# Reading an antibody interface on a DUF433 protein

A tyrosine sits in a loop just beyond a glutamate-rich helix of our target, a DUF433 domain-containing protein from Flavobacterium. Our binder is an antibody Fv. Every structure and outcome here is computed, not measured.

Target: MEFIEINPKIMIGKPVIKGTRITVEQIISMLAQGISIDEILEEYKGLTKPEVLACLQYAEKILEKTTTLDLDKIAS

Starting design: VH: EVQLVESGGGLVQPKGSLKLSCAASGFKLSDYIMNWVRQAPGKGLEWVARILRKSYGDVTYYADSVKDRFTISRDDSQSMLYLQMNNLKTEDTAMYYCVRSLFKYWGQGTSVTVSS VL: DIQMTQSPASLSASVGETVTITCRASGNIKGMLAWFQQKQGKSPQLLVYNAFNLADGVPSRFSGSGSGTQYSLKINSLQPEDFGSYYCQHRSLSSVTFGGGTKLEIK

Co-folded model of the target and the binder:
Amino acid sequence: MEFIEINPKIMIGKPVIKGTRITVEQIISMLAQGISIDEILEEYKGLTKPEVLACLQYAEKILEKTTTLDLDKIAS
Amino acid sequence: EVQLVESGGGLVQPKGSLKLSCAASGFKLSDYIMNWVRQAPGKGLEWVARILRKSYGDVTYYADSVKDRFTISRDDSQSMLYLQMNNLKTEDTAMYYCVRSLFKYWGQGTSVTVSS
Amino acid sequence: DIQMTQSPASLSASVGETVTITCRASGNIKGMLAWFQQKQGKSPQLLVYNAFNLADGVPSRFSGSGSGTQYSLKINSLQPEDFGSYYCQHRSLSSVTFGGGTKLEIK
């Protein structure tokens, strides 16, 4: 996946934006909090729009293998 | 440059009301989640309320301690954020801060004292 | 809502020492944790976002660590300007929660 890397020495091997310690999971969480892509780019320097969109693409690929899920069972 | 300036604090009796204002400049208020945070004298920070971006329908959320007594609102045309505080209690005594979505930008605060 | 338990409540240390402040969340917050510094009489200032990333202008002697439910702020080689209060924070769509704070006093 372009812009995304998995390195055991970085964030215990969680997917991150390449060259940072920002996980794909954290980007998804920020968007889910109602933070816009533009605000992420404005406030957290060093990120580009393609990098943020790559996090969404990564999440999309993970969801490809999902068949059906009960929303109550996804809640942690 | 982003600036947030609170006003409207003061002395008020219990069960009274007060409306706080926050003048925002240097950004388009409607594009951001806005928050109120308070700090009682000598105590820690407590989040009070937030209002989501205009494009999300200005949905509001409140801390349990103020729910049904406080109302957050904004006037995007005047770039003003508000906190309407009703049925005030002594435990609402605090410095009140206006804060932008990622908590990088804070106002200087406005002081509210609720005392008999 | 996620509850944040911060420890210690107060801490005294000498210039040049290393200190660690911890924050425990009541559930997995996925590194969505910030640290703030507040000097007496001032508004809080952001130090660390997303658990690990220093805000602009923050000295490298500050660092964040942790995962899941447990997070720490470490201050190496304490300087006189580091005294004040420190708060952790978690945000969700519907709520924001601060830790109870740690008052750091420099001997």

Numbering runs sequentially along each chain. Binder residues are labelled heavy-chain or light-chain; the residues they touch belong to the target.

## Heavy-chain L102→N; light-chain K30→N, G31→N, Y49→W

Heavy-chain L102, in CDR-H3, packs against I35, E39 and E43. Light-chain K30 touches E25, G31's backbone bonds to Q26, and framework Y49 meets Y44. Could these mutations cost some grip?

Yes, the predicted grip loosens sharply, and no reliable pose emerges. Polar asparagine may suit leucine's partly greasy seat poorly.

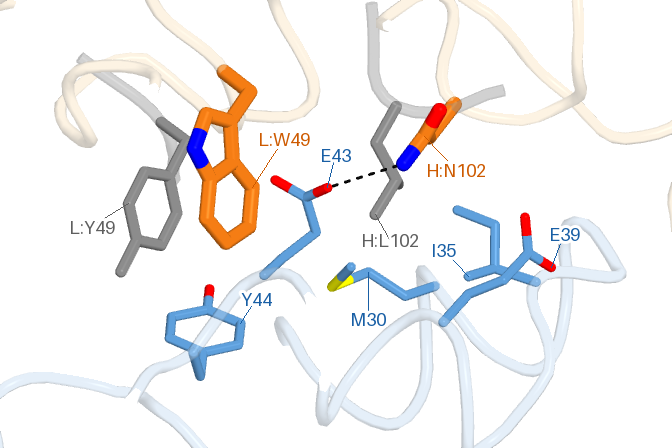
Heavy-chain L102→N and light-chain Y49→W near I35, E43 and Y44, with old side chains gray, new ones orange and target residues blue. In every panel, a dashed line is a polar contact in that particular model; the description keeps to bonds found in a majority of the models.

## Heavy-chain Y32→H, I33→Q, K104→R; light-chain S92→T

In CDR-H1, heavy-chain Y32 touches E39 and hydrogen-bonds to E42, while I33 meets G34. Heavy-chain K104 grazes E43, and light-chain S92 grazes Q33. Is affinity likely to rise or fall?

It is predicted to rise, giving a new running best. Heavy-chain H32 keeps the E42 bond, Q33 bonds to the target's backbone, and R104 and R53 gain salt bridges to E43 and E39. Better pairing with the acidic helix probably helps.

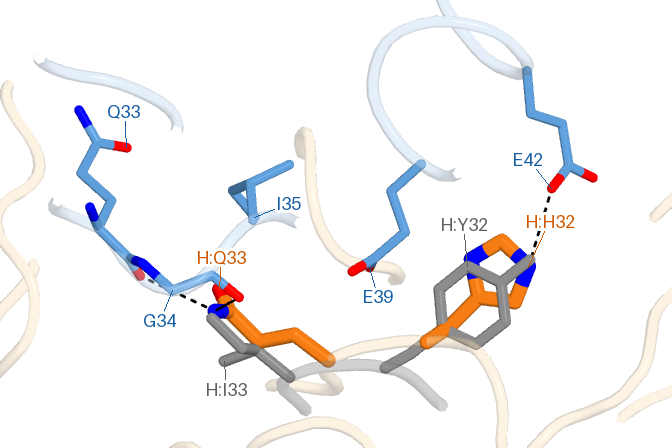
Heavy-chain I33→Q and Y32→H beside target Q33, G34, E39 and E42.

## Heavy-chain L52→F, F103→H; light-chain N53→A

Heavy-chain L52, in CDR-H2, brushes Q33 and G34, and F103 has no steady partner. Light-chain N53 skims R21 and I22. Should we prioritize this variant?

Yes, predicted binding rises, and we carry it forward. Heavy-chain F52 rests on G34, H103 grazes E43, and light-chain A53 settles against I22. Snugger nonpolar packing may explain the gain.

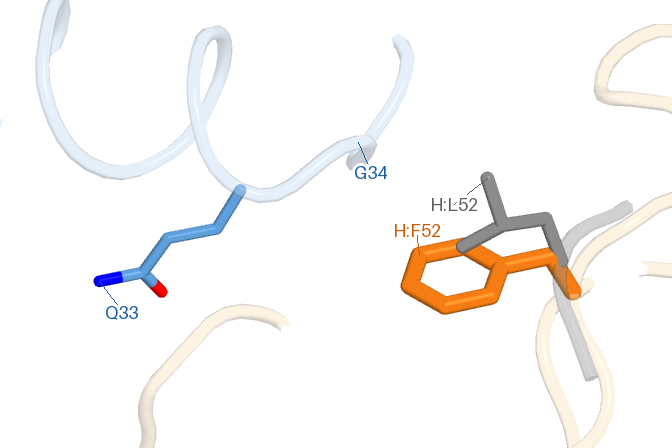
Heavy-chain L52→F beside target Q33 and G34.

## Heavy-chain D31→K, H32→S; light-chain Y49→V, N50→G

Heavy-chain D31 grazes E39, and H32 bonds to E42. Light-chain Y49 touches I22 and Y44, while N50, in CDR-L2, holds Q26. Does this variant improve on the running best?

No, predicted affinity is greatly diminished. The smaller side chains give up the E42 bond and packing on I22 and Q26, probably for lack of reach.

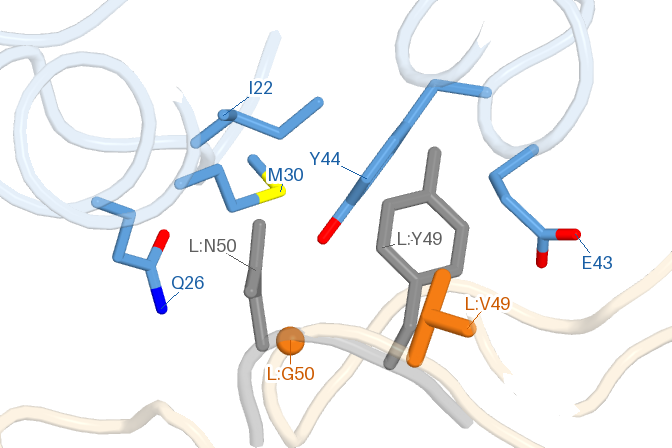
Light-chain N50→G and Y49→V near I22, Q26 and Y44.

## Heavy-chain K28→E, Y56→L; light-chain N50→T, L93→G

Heavy-chain K28 has no steady partner, and Y56 lies on G34. Light-chain N50 holds Q26, and L93 touches Q33. Could the grip suffer?

No, the predicted grip tightens, and this becomes the running best. Heavy-chain L56 and light-chain T50 preserve the old contacts. Heavy-chain Q33 regains packing on I35, and light-chain K30 adds a backbone bond to Q26, so the benefit may be indirect.

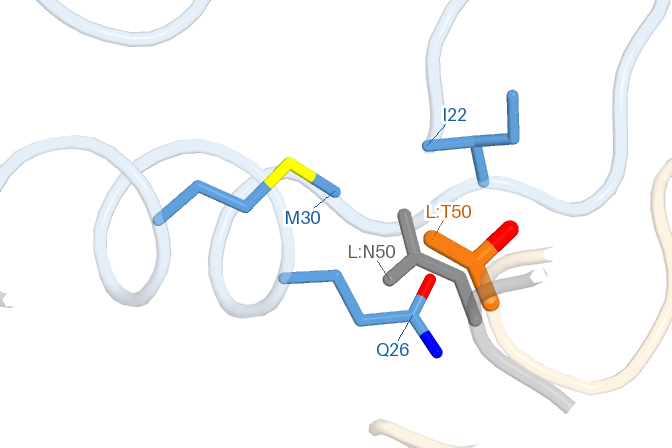
Light-chain N50→T near I22, Q26 and M30.

## Heavy-chain R100→K, L102→I; light-chain Y49→F, T50→V

Heavy-chain R100 bridges E42 and E43, while L102 nestles among I35, I40, E43 and Y44. Light-chain Y49 meets Y44, and T50 bonds to Q26. Would you expect a gain or a loss?

A large loss is predicted. Heavy-chain K100 bridges only E42, I102 loses I40 and Y44, and light-chain F49 and V50 lose Y44 and the Q26 bond respectively. Similar chemistry apparently cannot replace exact shape.

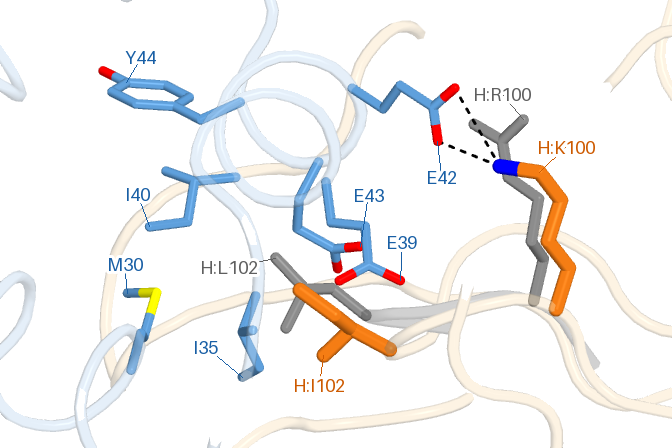
Heavy-chain L102→I and R100→K near I40, E42, E43 and Y44.

## Heavy-chain D31→R, H32→N, R53→H, R100→Y

All four face the acidic helix: heavy-chain D31 grazes E39, H32 bonds to E42, R53 bridges E39, and R100 bridges E42 and E43. Is this one worth making first?

No, predicted binding falls steeply, leaving no dependable pose. One new arginine seemingly cannot replace two well-placed ones.

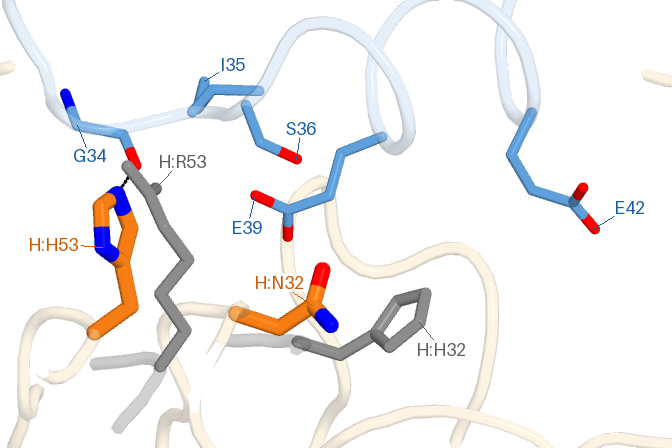
Heavy-chain R53→H and H32→N near S36, E39 and E42.

## Heavy-chain D31→I, H32→L, L56→E; light-chain Y49→A

Heavy-chain D31 and H32 face E39, with H32 also bonding to E42, and L56 covers G34. Light-chain Y49 meets Y44. Is affinity enhanced?

No, it is predicted to drop heavily, and the pose is uncertain. Leucine's side chain cannot hydrogen-bond and alanine offers little surface, so both may contribute.

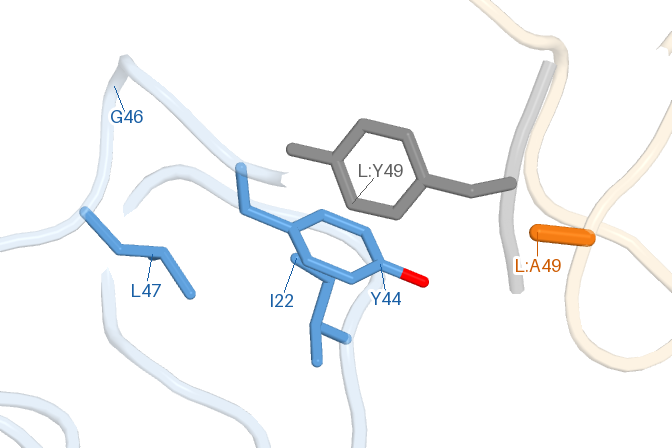
Light-chain Y49→A near I22, Y44 and L47.

## Heavy-chain H32→T, L102→F; light-chain G31→R, Y49→L

Heavy-chain H32 bonds to E42, and L102 sits between I35 and Y44. Light-chain G31 bonds to Q26, and Y49 touches Y44. Might the hold weaken?

Yes, the modelled hold weakens greatly. The E42 and Q26 bonds disappear, heavy-chain F102 trades Y44 for M30, and light-chain R31 approaches target K14, where like charges probably repel.

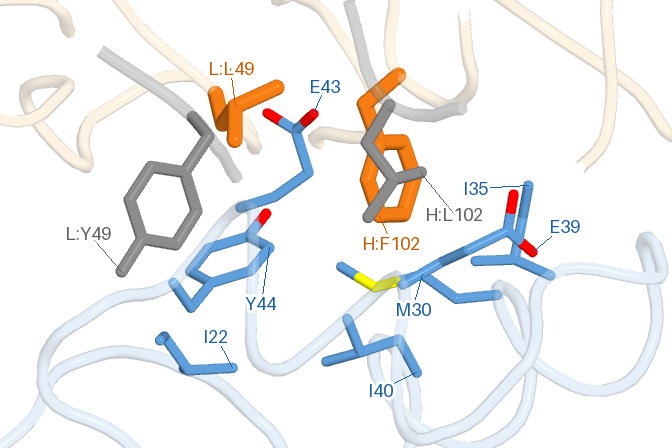
Heavy-chain L102→F and light-chain Y49→L near M30, I35 and Y44.

## Heavy-chain H32→Y, L56→W; light-chain T50→N, G93→L

Heavy-chain H32 bonds to E42, and L56 covers G34. Light-chain T50 holds Q26, and G93 skims Q33. Three mutations restore starting residues. Which way does affinity move?

It is predicted to fall far. The new residues all pack, but heavy-chain Y32 and R100 no longer bond to E42. Tyrosine made that bond originally, so context seems to matter.

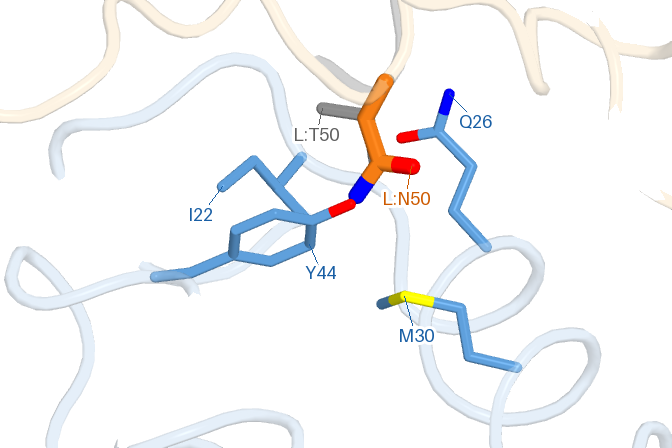
Light-chain T50→N near I22, Q26 and M30.

## Heavy-chain Y105→N; light-chain Y49→K, T50→I, F52→I

Heavy-chain Y105 touches E43. Light-chain Y49 meets Y44, T50 holds Q26, and F52 covers M11 and R21. Does this variant deserve priority?

Not particularly: predicted binding is about unchanged, and the running best stays. Light-chain K49 keeps Y44 and bridges E43, while I50 packs more widely. These gains may offset heavy-chain bonds lost to E39, E42 and E43.

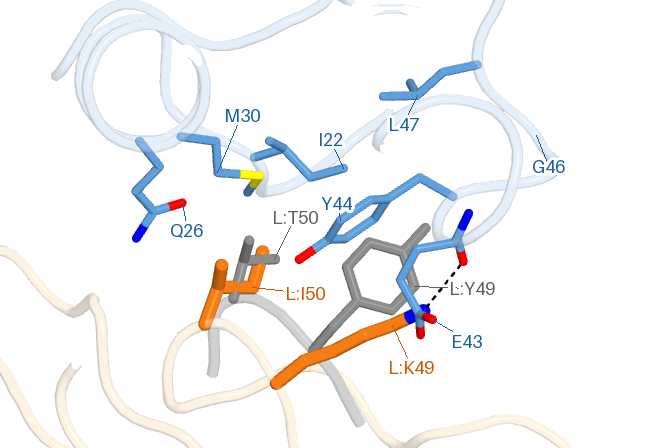
Light-chain T50→I and Y49→K near I22, Q26, E43 and Y44.

## Heavy-chain L56→R, S101→A, Y105→M; light-chain Y49→D

Heavy-chain L56 covers G34, S101 hydrogen-bonds to E39, and Y105 touches E43. Light-chain Y49 meets Y44. Does this beat the running best?

No, predicted affinity is much lower, with no trustworthy pose. Alanine lacks serine's hydroxyl, and aspartate near E43 may be repelled.

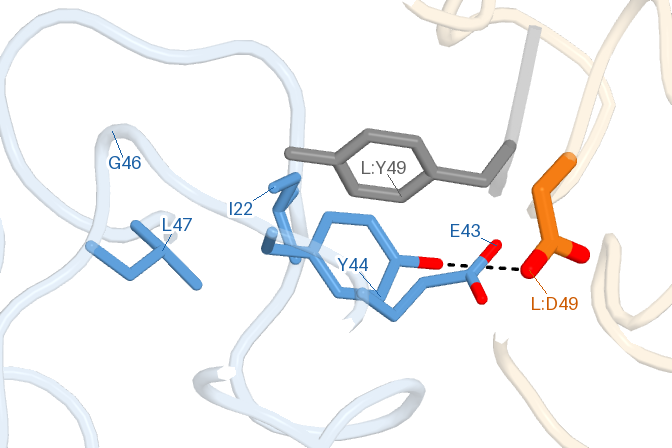
Light-chain Y49→D near E43 and Y44.

## Heavy-chain R53→T, L56→G; light-chain Y49→H, F52→W

Heavy-chain R53 bridges E39 and, like L56, contacts G34. Light-chain Y49 meets Y44, and F52 covers M11 and R21. Could this cost grip?

Yes, the predicted grip slackens badly. Light-chain H49 keeps Y44 and W52 trades M11 for I22, but heavy-chain T53 and G56 make no steady contact, probably being too short.

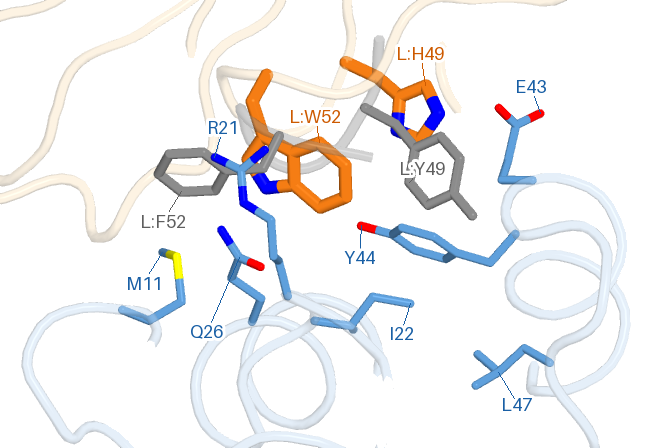
Light-chain F52→W and Y49→H near M11, R21, I22 and Y44.

## Heavy-chain L102→R, Y105→H; light-chain T50→S

Heavy-chain L102 packs against I35, I40 and Y44, and Y105 against E43. Light-chain T50 holds Q26. Is a gain or a loss more likely?

A large loss is predicted, without a convincing pose. Despite the nearby glutamates, arginine probably fits this hydrophobic seat poorly.

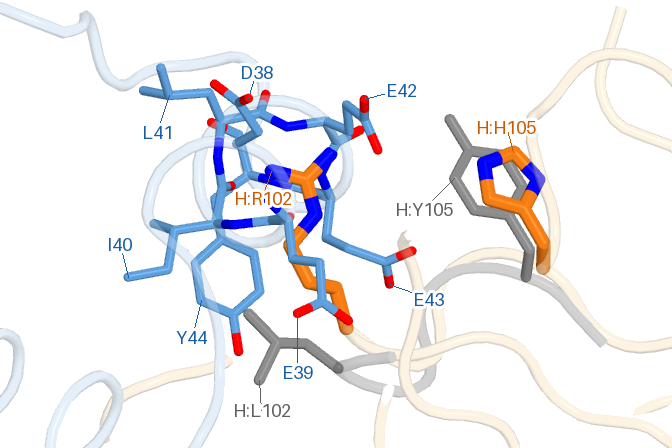
Heavy-chain L102→R and Y105→H, laid onto the earlier design's pose, near I40, E43 and Y44.

## Heavy-chain L56→Q, R104→K; light-chain T50→I

Heavy-chain L56 covers G34, and R104 hydrogen-bonds with E43. Light-chain T50 holds Q26. Should we put this variant forward?

No, predicted binding falls. Heavy-chain Q56 gains a bond to G34, but K104 loses one to E43's backbone, and light-chain I50 and K30 lose theirs to Q26. Those losses may outweigh the gain.

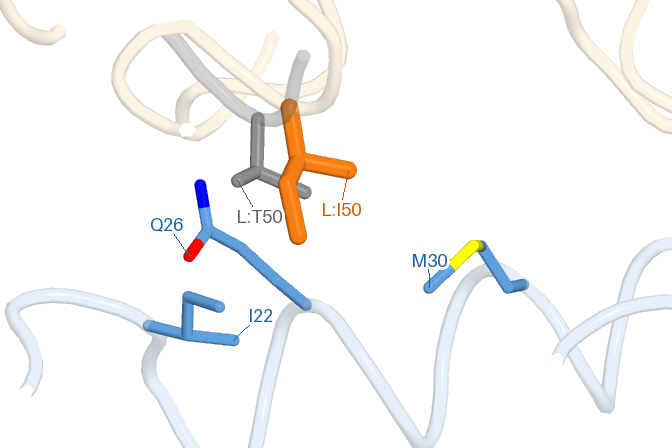
Light-chain T50→I near I22, Q26 and M30.

## What this target wants

The best design combines steps two, three and five, and is predicted to bind far better than the start.

Final design: VH: EVQLVESGGGLVQPKGSLKLSCAASGFELSDHQMNWVRQAPGKGLEWVARIFRKSLGDVTYYADSVKDRFTISRDDSQSMLYLQMNNLKTEDTAMYYCVRSLHRYWGQGTSVTVSS VL: DIQMTQSPASLSASVGETVTITCRASGNIKGMLAWFQQKQGKSPQLLVYTAFALADGVPSRFSGSGSGTQYSLKINSLQPEDFGSYYCQHRTGSSVTFGGGTKLEIK

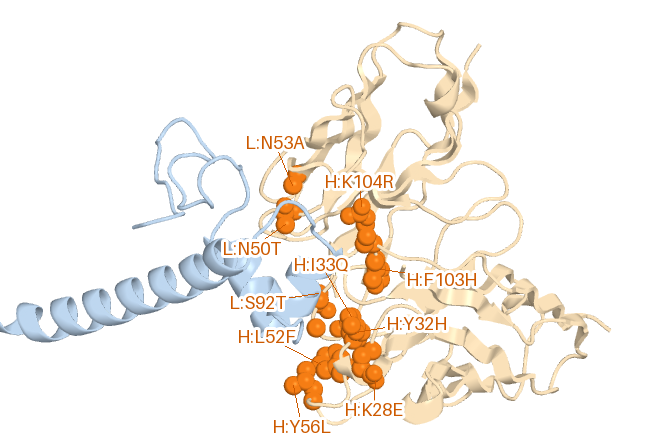
The final complex, with target pale blue, binder pale orange and side chains changed from the start as orange spheres.

Mutations always came in groups, so individual preferences remain inferences. For the target's E39, E42 and E43, the predictions favor heavy-chain arginines at 53, 100 and 104, with H32 and S101 supplying hydrogen bonds. They favor heavy-chain L102 against I35, I40 and Y44; every variant replacing it fared far worse.

On the light chain, they favor G31 and T50 for backbone bonds to Q26, K30 facing E25, and nonpolar F52 and A53 against M11 and I22. Tyrosine suits light-chain 49 beside Y44, and only its lysine replacement appeared in a variant that held level.

They disfavor shortening side chains that reach the acidic helix, placing acid beside E43, and bringing positive charge near target K14.